# A minibinder at the surface of RelE

The target is the addiction module toxin RelE from Rhodobacterales: MELLMQIEGYTPLGERHETDELHMWVSQGLVDFLKAERLGANRKHVDKVVLTLGNLRRNGFRDLSNSTLFVPEGRFPAGRPGMADMAVYAAKSYQLRVYGGIVRIRGQSVFLCPEGTVKKQNKADQAQLKRVAKILGEYHER

The starting binder has 78 residues: MSERVKEFIEFLKTNADDKEAIAEKAKEYSKEEALEALKQVFDEGMDFIFKHASAEDMEKGFDLLENITEGIEEALKQ

Predicted structure:
């Protein structure tokens, strides 16, 4: 089944097969961030994070529930009246994080990834997580 | 970018699975030329992976980029 979908500022992550559980879309800013990080010390960590995202697209959450490479970061306000909080997840390797979450777009489950970061402190950046949740809420269809 | 670097980029794309051939060929280039080629191959390879790779092909794609990196790094040790 082919989804006729365009999400401004986002691109599909790779080529989706019809047997994949999810659609996976990444922002252009995230693509640029990962390319930059792959030029340096995070080279192998970028590869691990992208492969985790590919696995998530293929298998959904079922193979990742016990993984240290993919973790829930919490639920945060969607920023829209009447909408439930958005769950934010991280695909991670060492200090590298890619944040995203599930949204419904035209009846399809899409894992949307707005941002990534290199975690320089012990605690996840709560402002960033809240920002990601608001972005997810902007795209999520009720 | 020079024609020499363009030729090296095409060699890298054609021989991405052969780390030893890459290491030997890289000796024909300056450090600056090799690093310029590597940066361009990474940019193009990442774009290809992000746009076209299936989940299975992503791992293969990253493995090829790693072979290129390792071949060039081996040549630069000398």
């Amino acid at each position: 089944m082919e989804l006729l979908m365009q999400i401004e500022g986002y691109t599909p992550l790779g080529e989706r097969h019809e047997t994949d559980e999810l659609h996976m879309w990444v922002s252009q800013g995230l693509v640029d961030f990962l390319k930059a990080e792959r030029l340096g010390a995070n080279r192998k960590h970028v590869d691990k994070v992208v492969l985790t995202l590919g696995n998530l697209r293929r298998n959904g959450f079922r193979d990742l529930s016990n993984s240290t490479l993919f973790v829930p970061e919490g639920r945060f306000p969607a920023g829209r009246p009447g909408m439930a909080d958005m769950a934010v997840y991280a695909a991670k390797s060492y200090q590298l994080r890619v944040y995203g979450g599930i949204v419904r777009i035209r009846g399809q489950s899409v894992f949307l990834c707005p941002e990534g970061t290199v975690k320089k402190q012990n605690k996840a950046d709560q402002a960033q997580l809240k920002r990601v949740a608001k972005i997810l809420g902007e795209y999520h269809e009720r | 970018m020079s024609e020499r670097v363009k030729e090296f980029i095409e060699f890298l794309k054609t021989n991405a699975d052969d780390k030893e051939a890459i290491a030997e060929k890289a000796k024909e280039y300056s450090k600056e030329e090799a690093l310029e080629a590597l940066k361009q191959v990474f940019d193009e390879g990442m774009d290809f992976i992000f746009k076209h790779a299936s989940a299975e092909d992503m791992e293969k794609g990253f493995d090829l980029l790693e072979n290129i990196t390792e071949g060039i790094e081996e040549a630069l040790k000398q």

The site is largely helical. The target's L13, V31, L34, V50 and L51 offer a hydrophobic patch, bordered by its basic K35, R38, R43, R57 and R58 and a loop bearing G14 and E15. The binder approaches with helices 3 and 4 and the loop between them. All structures and binding outcomes here come from computation, not measurement.

## The binder's helices 2 and 4

In a word, the predicted effect of A23K is neutral. Neither side chain makes steady contact with the target from this position in helix 2, and the starting design remains the running best.

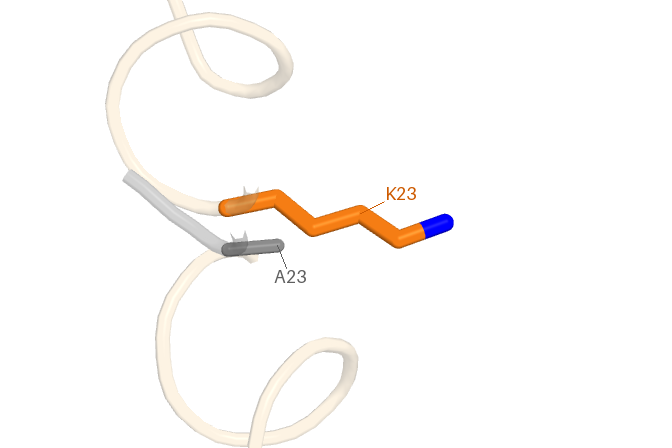
A23K, with no target residue near enough to draw; in the close-ups, old side chains are gray, new ones orange and target residues blue. The close-ups each come from a single predicted structure, whose polar contacts are dashed; some don't hold up in repeat predictions, and the text doesn't count them.

F62L is predicted to destabilize the complex and is set aside. In helix 4, leucine meets the same target residues as phenylalanine: D47, V50 and L51. The smaller side chain may fill the space less well, though the contacts do not show it.

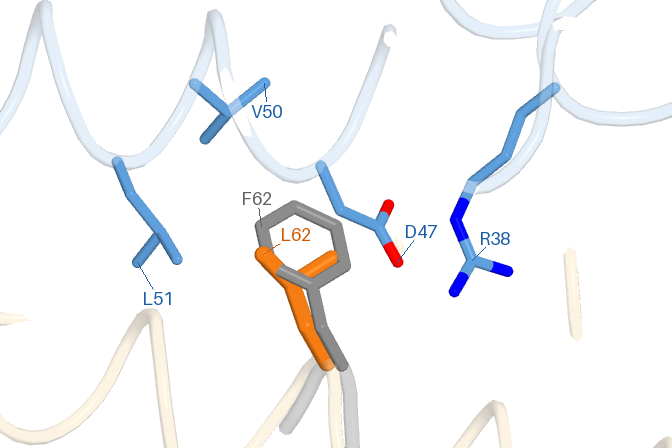
F62L beside the target's R38, D47, V50 and L51.

Provided T69Y is present, the binder's hold is expected to tighten. Threonine in helix 4 only grazes the target's R43, whereas tyrosine rests against it, plausibly because a broad ring pairs well with arginine. This variant becomes the running best.

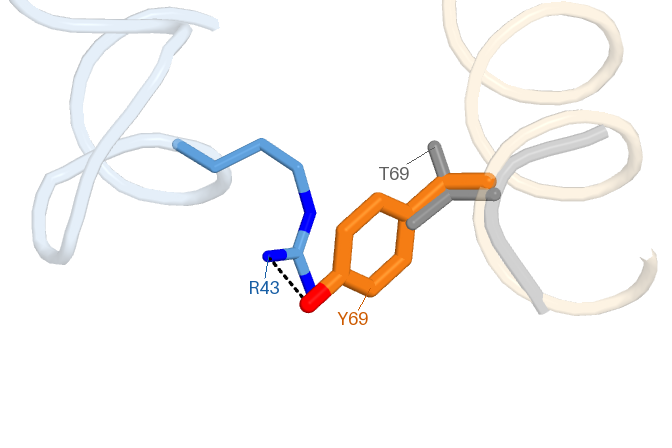
T69Y beside the target's R43.

With A55G, the modelled complex seems just as tightly bound. Alanine at the start of helix 4 lies against the target's R58, while glycine merely brushes R57 and R58. The binder's E56 also loses its salt bridge to R58, apparently at little cost. Alanine stays.

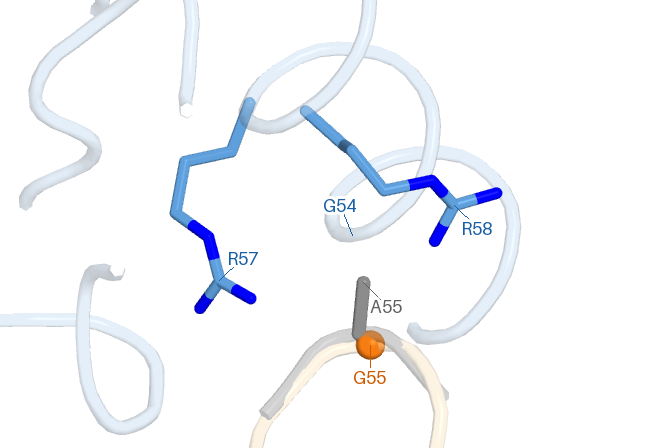
A55G near the target's G54, R57 and R58.

## Helix 3 and the neighboring face of helix 4

K51E leaves the predicted hold far looser than in the running best. Lysine in helix 3 only skims the target's G14 and E15; the variant adopts another pose, with glutamate faintly touching the target's K35. Repulsion from E15 may disfavor the original arrangement. Lysine is retained.

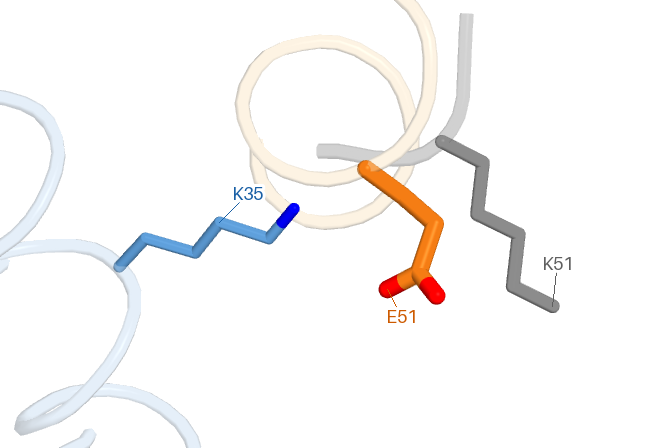
K51E near the target's K35, with the old binder laid onto the new pose.

Taken together, D43G and E56S are worse in the prediction and are dropped. The binder loses two salt bridges, from D43 in helix 3 to the target's K35 and from E56 in helix 4 to its R58. Since the latter also vanishes harmlessly with A55G, D43G is the likelier cause, but it is not tested alone.

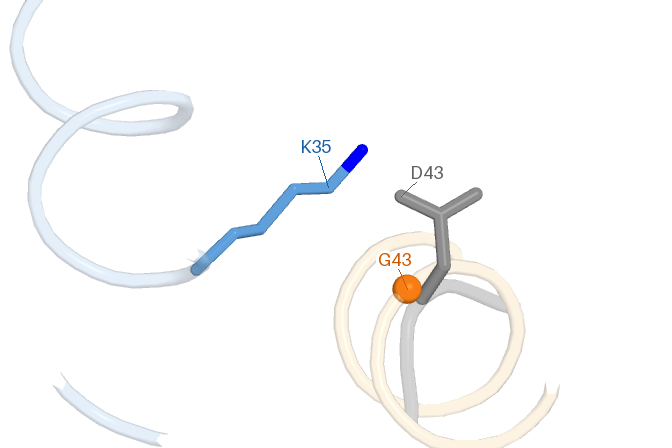
D43G beside the target's K35.

F62L, now in the design carrying Y69, leaves the computed stability about unchanged and is not adopted. Both side chains again contact the target's D47, V50 and L51. The contacts do not explain why the earlier penalty disappears.

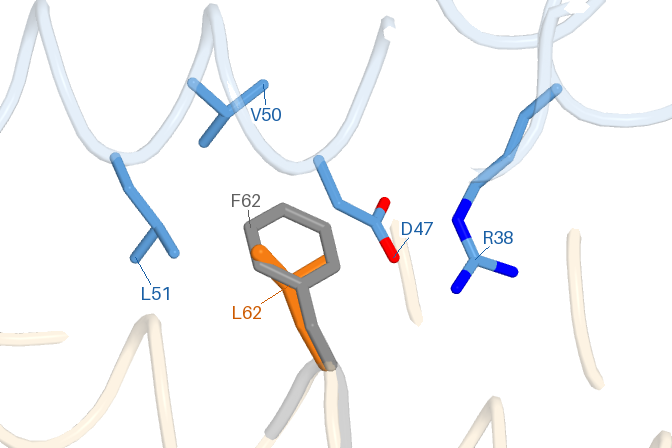
F62L in the Y69 background, beside the target's R38, D47, V50 and L51.

With F42D in place, the predicted hold tightens. Phenylalanine in helix 3 lies against the target's L39 and R43. Aspartate keeps the L39 contact and forms a salt bridge with the target's R38, while the binder's E73 gains one with R43. Either the charge or the removal of bulk could help, and the variant is carried forward.

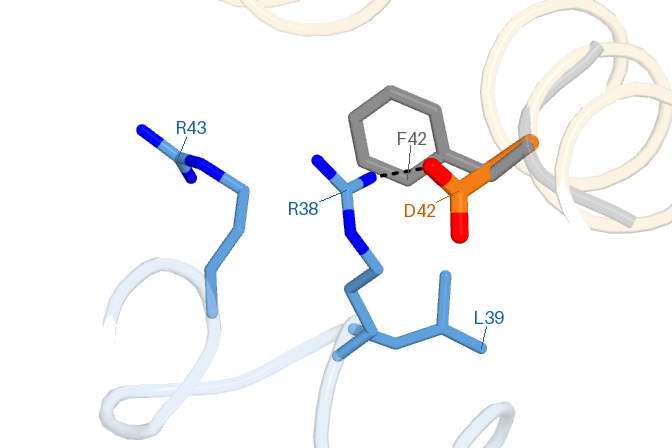
F42D among the target's R38, L39 and R43.

With D47W and A53N, the modelled complex seems far more loosely bound. In helix 3, the binder's D47 trades its salt bridge with the target's K35 for tryptophan packing against L13, V31 and K35. In the loop, A53 gives up a backbone hydrogen bond with the target's E15, and asparagine meets H17 and R58 instead. The binder's F50 also leaves the target's G14 and V31, suggesting that the new contacts displace the core. Neither substitution is isolated or kept.

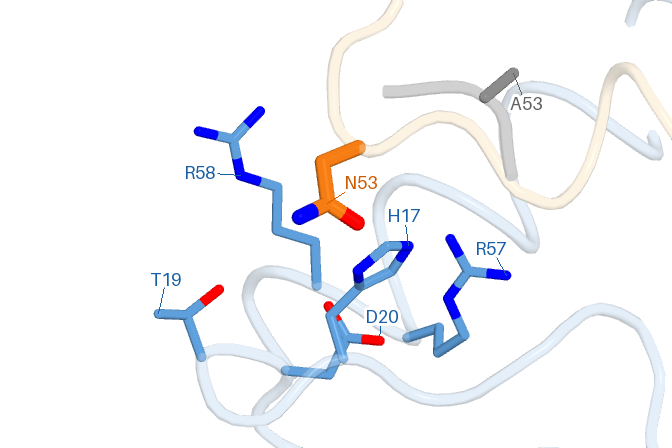
A53N with the target's H17, T19, D20, R57 and R58, the old binder laid onto the new pose.

## The target's hydrophobic patch

E59L makes the expected hold far looser and is discarded. Glutamate in helix 4 lies against the target's L51, so leucine might seem a natural match. Yet the variant has no reliable modelled placement, leaving the cause unclear.

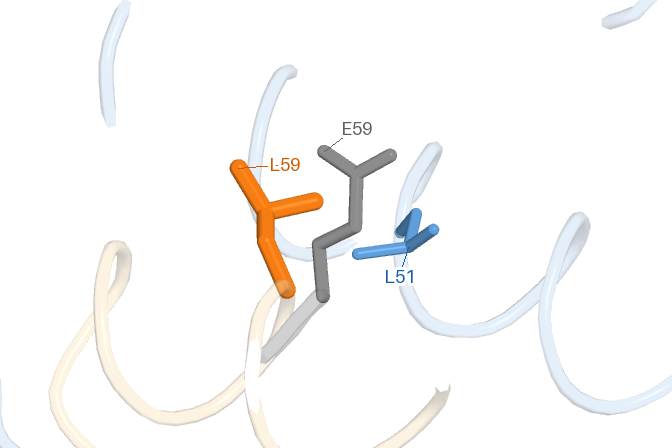
E59L and the target's L51, with the variant laid onto the earlier design's pose.

The short verdict on F50P is far worse predicted binding. The binder's F50, in helix 3, nestles among the target's L13, V31, L34 and V50 and shares a backbone hydrogen bond with G14. Proline makes no lasting contact, and the pose changes. It lacks both the aromatic ring and a backbone NH, and probably distorts the helix. Phenylalanine stays.

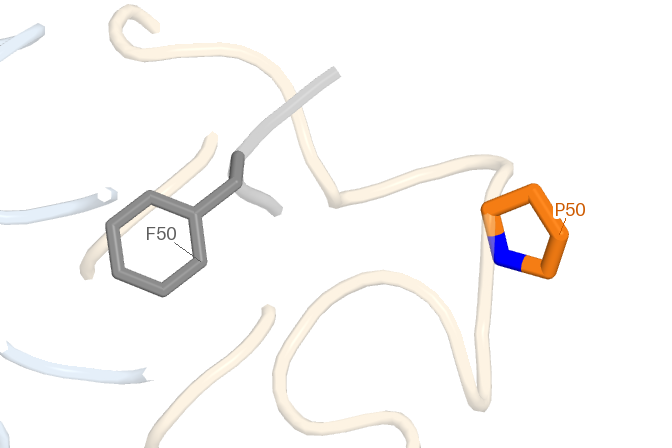
F50P, with the old binder laid onto the new pose and no target residue near enough to draw.

## The connecting loop and the basic rim

D42V with H52L is predicted to stabilize the complex, giving a new running best. Valine replaces aspartate's salt bridge with packing against the target's R38 and still touches L39, so charge at position 42 appears dispensable. In the loop, leucine, like histidine, makes only glancing contacts. The backbone of the binder's A53 switches its hydrogen bond from the target's E15 to R57, and that of F62 gains one to R38. The credit belongs to the pair.

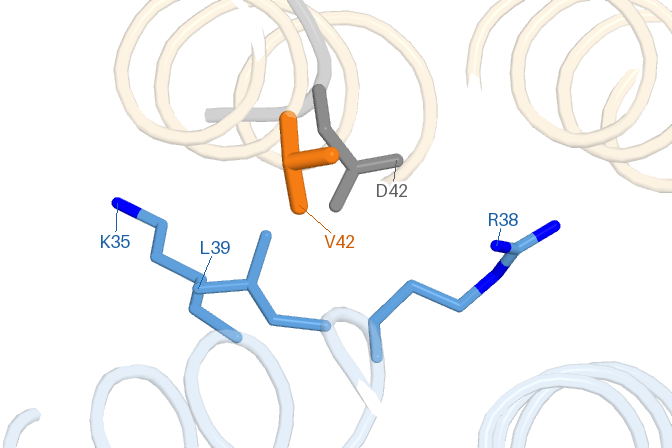
D42V beside the target's K35, R38 and L39.

Given A53S and L76V, the binder's grip is expected to hold steady. Serine preserves the loop's backbone hydrogen bond to the target's R57, and position 76 in helix 4 has no stable target contact either way. The running best stands.

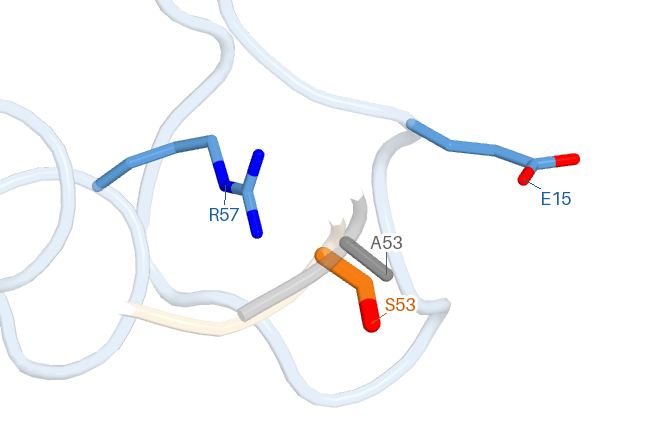
A53S near the target's E15 and R57.

With E66D, the computed complex seems more loosely bound. Both acids in helix 4 form salt bridges with the target's R38 and R43, but aspartate loses glutamate's packing against R43 and K44 and sits close to the target's negatively charged D47. Length evidently matters alongside charge, and glutamate is retained.

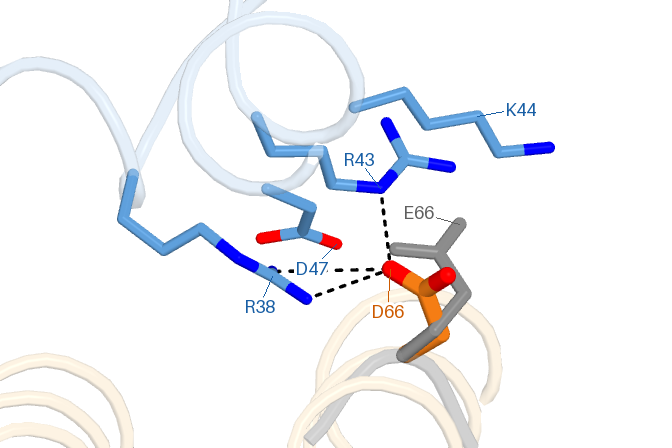
E66D among the target's R38, R43, K44 and D47.

L65Q with Y69M, both in helix 4, leaves the predicted hold far looser. Glutamine, like leucine, hardly reaches the target's R38. Methionine takes over tyrosine's contact with the target's R43 and adds R38, but R38 loses its links to the binder's V42, F62 backbone and E66. That disruption may explain the loss, though neither substitution can be singled out. Both are dropped.

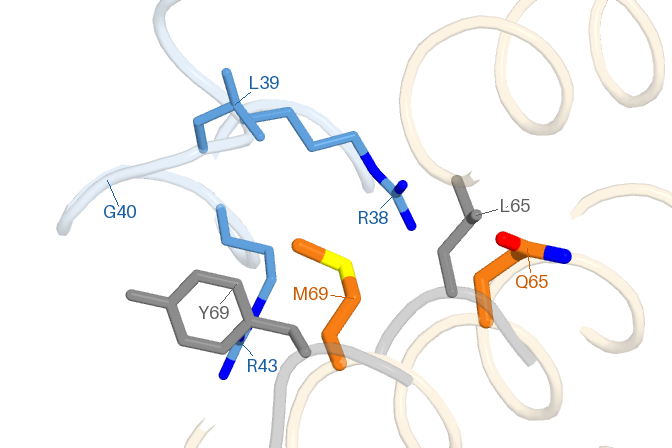
Y69M and L65Q near the target's R38, L39, G40 and R43.

T14E with S30T is, in a word, neutral in the prediction. These positions, in helix 1 and a loop of the binder, make no steady target contact before or after, and the pair is not carried forward.

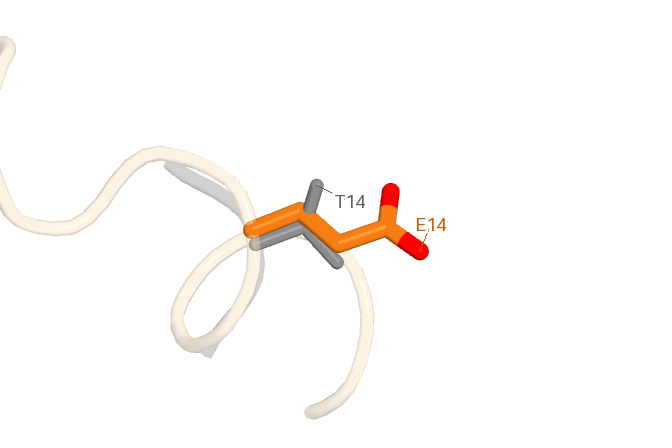
T14E, with no target residue near enough to draw.

A53S with A55E is predicted to stabilize the complex and becomes the running best. Alanine at position 55 only brushes the target's L51 and N55. Glutamate lies against G54 and N55, hydrogen bonds to the N55 backbone and forms a salt bridge with R58. The binder's S53 touches the target's E15 and adds a backbone hydrogen bond to R58. Because A53S was neutral alongside L76V, glutamate probably contributes more, although the two may cooperate.

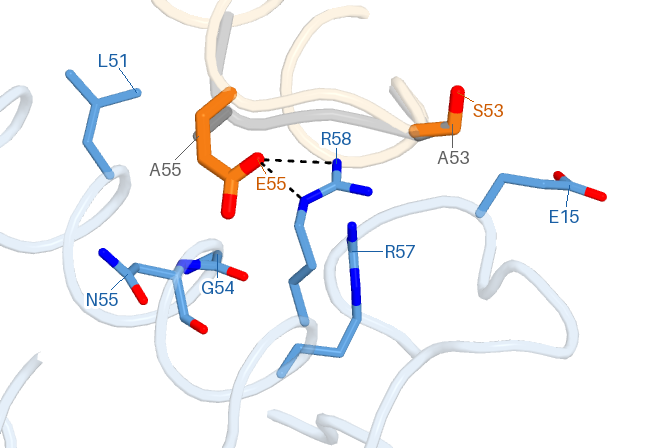
A55E and A53S among the target's E15, L51, G54, N55, R57 and R58.

Once E55V and E66Q are present, the expected hold loosens greatly. The binder shifts to another pose, with valine against the target's T11 and glutamine near its L51, G54 and R58. Removing both charges, and their salt bridges to the target's R38, R43 and R58, plausibly releases helix 4. Neither substitution is kept.

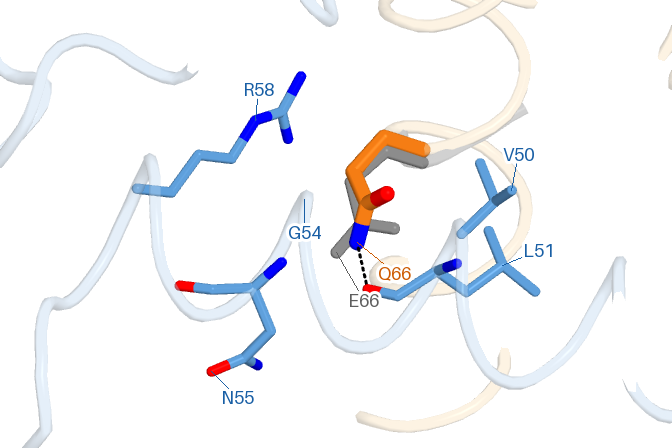
E66Q near the target's V50, L51, G54, N55 and R58, with the old binder laid onto the new pose.

## The whole interface

The best design overall carries F42V, H52L, A53S, A55E and T69Y. Its modelled interface is confident, and it is predicted to bind far better than the start.

Its sequence is: MSERVKEFIEFLKTNADDKEAIAEKAKEYSKEEALEALKQVVDEGMDFIFKLSSEEDMEKGFDLLENIYEGIEEALKQ

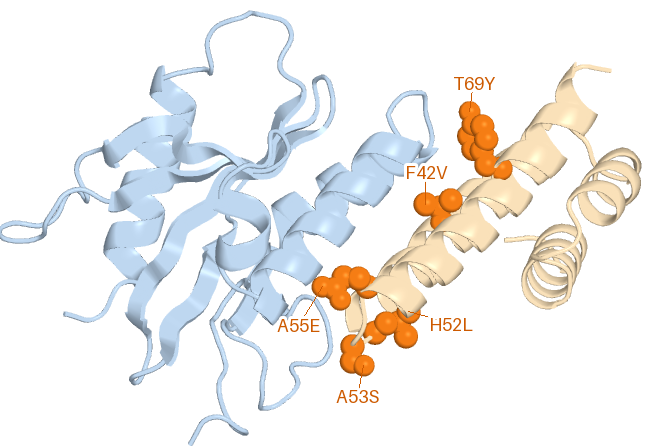
The final complex, with the target pale blue, the binder pale orange and side chains that differ from the start as orange spheres.

The predictions favor a hydrophobic center flanked by acids. The binder's F50 and M46 cover the target's patch from helix 3, and F62 does so from helix 4, where leucine is at best equivalent. Around them, the binder's D43 and D47 pair with the target's K35, E55 with its R58, and E66 with its R38 and R43. Binder position 66 prefers glutamate's reach, position 69 suits tyrosine against the target's R43, and position 42 accommodates compact valine or aspartate. The connecting loop offers backbone hydrogen bonds to the target's R57 and R58.

The predictions disfavor proline at binder position 50, glutamate at 51 and leucine at 59, as well as L65Q with Y69M and the paired substitutions that remove acids facing the basic rim. The substitutions tried away from the interface bring no predicted gain.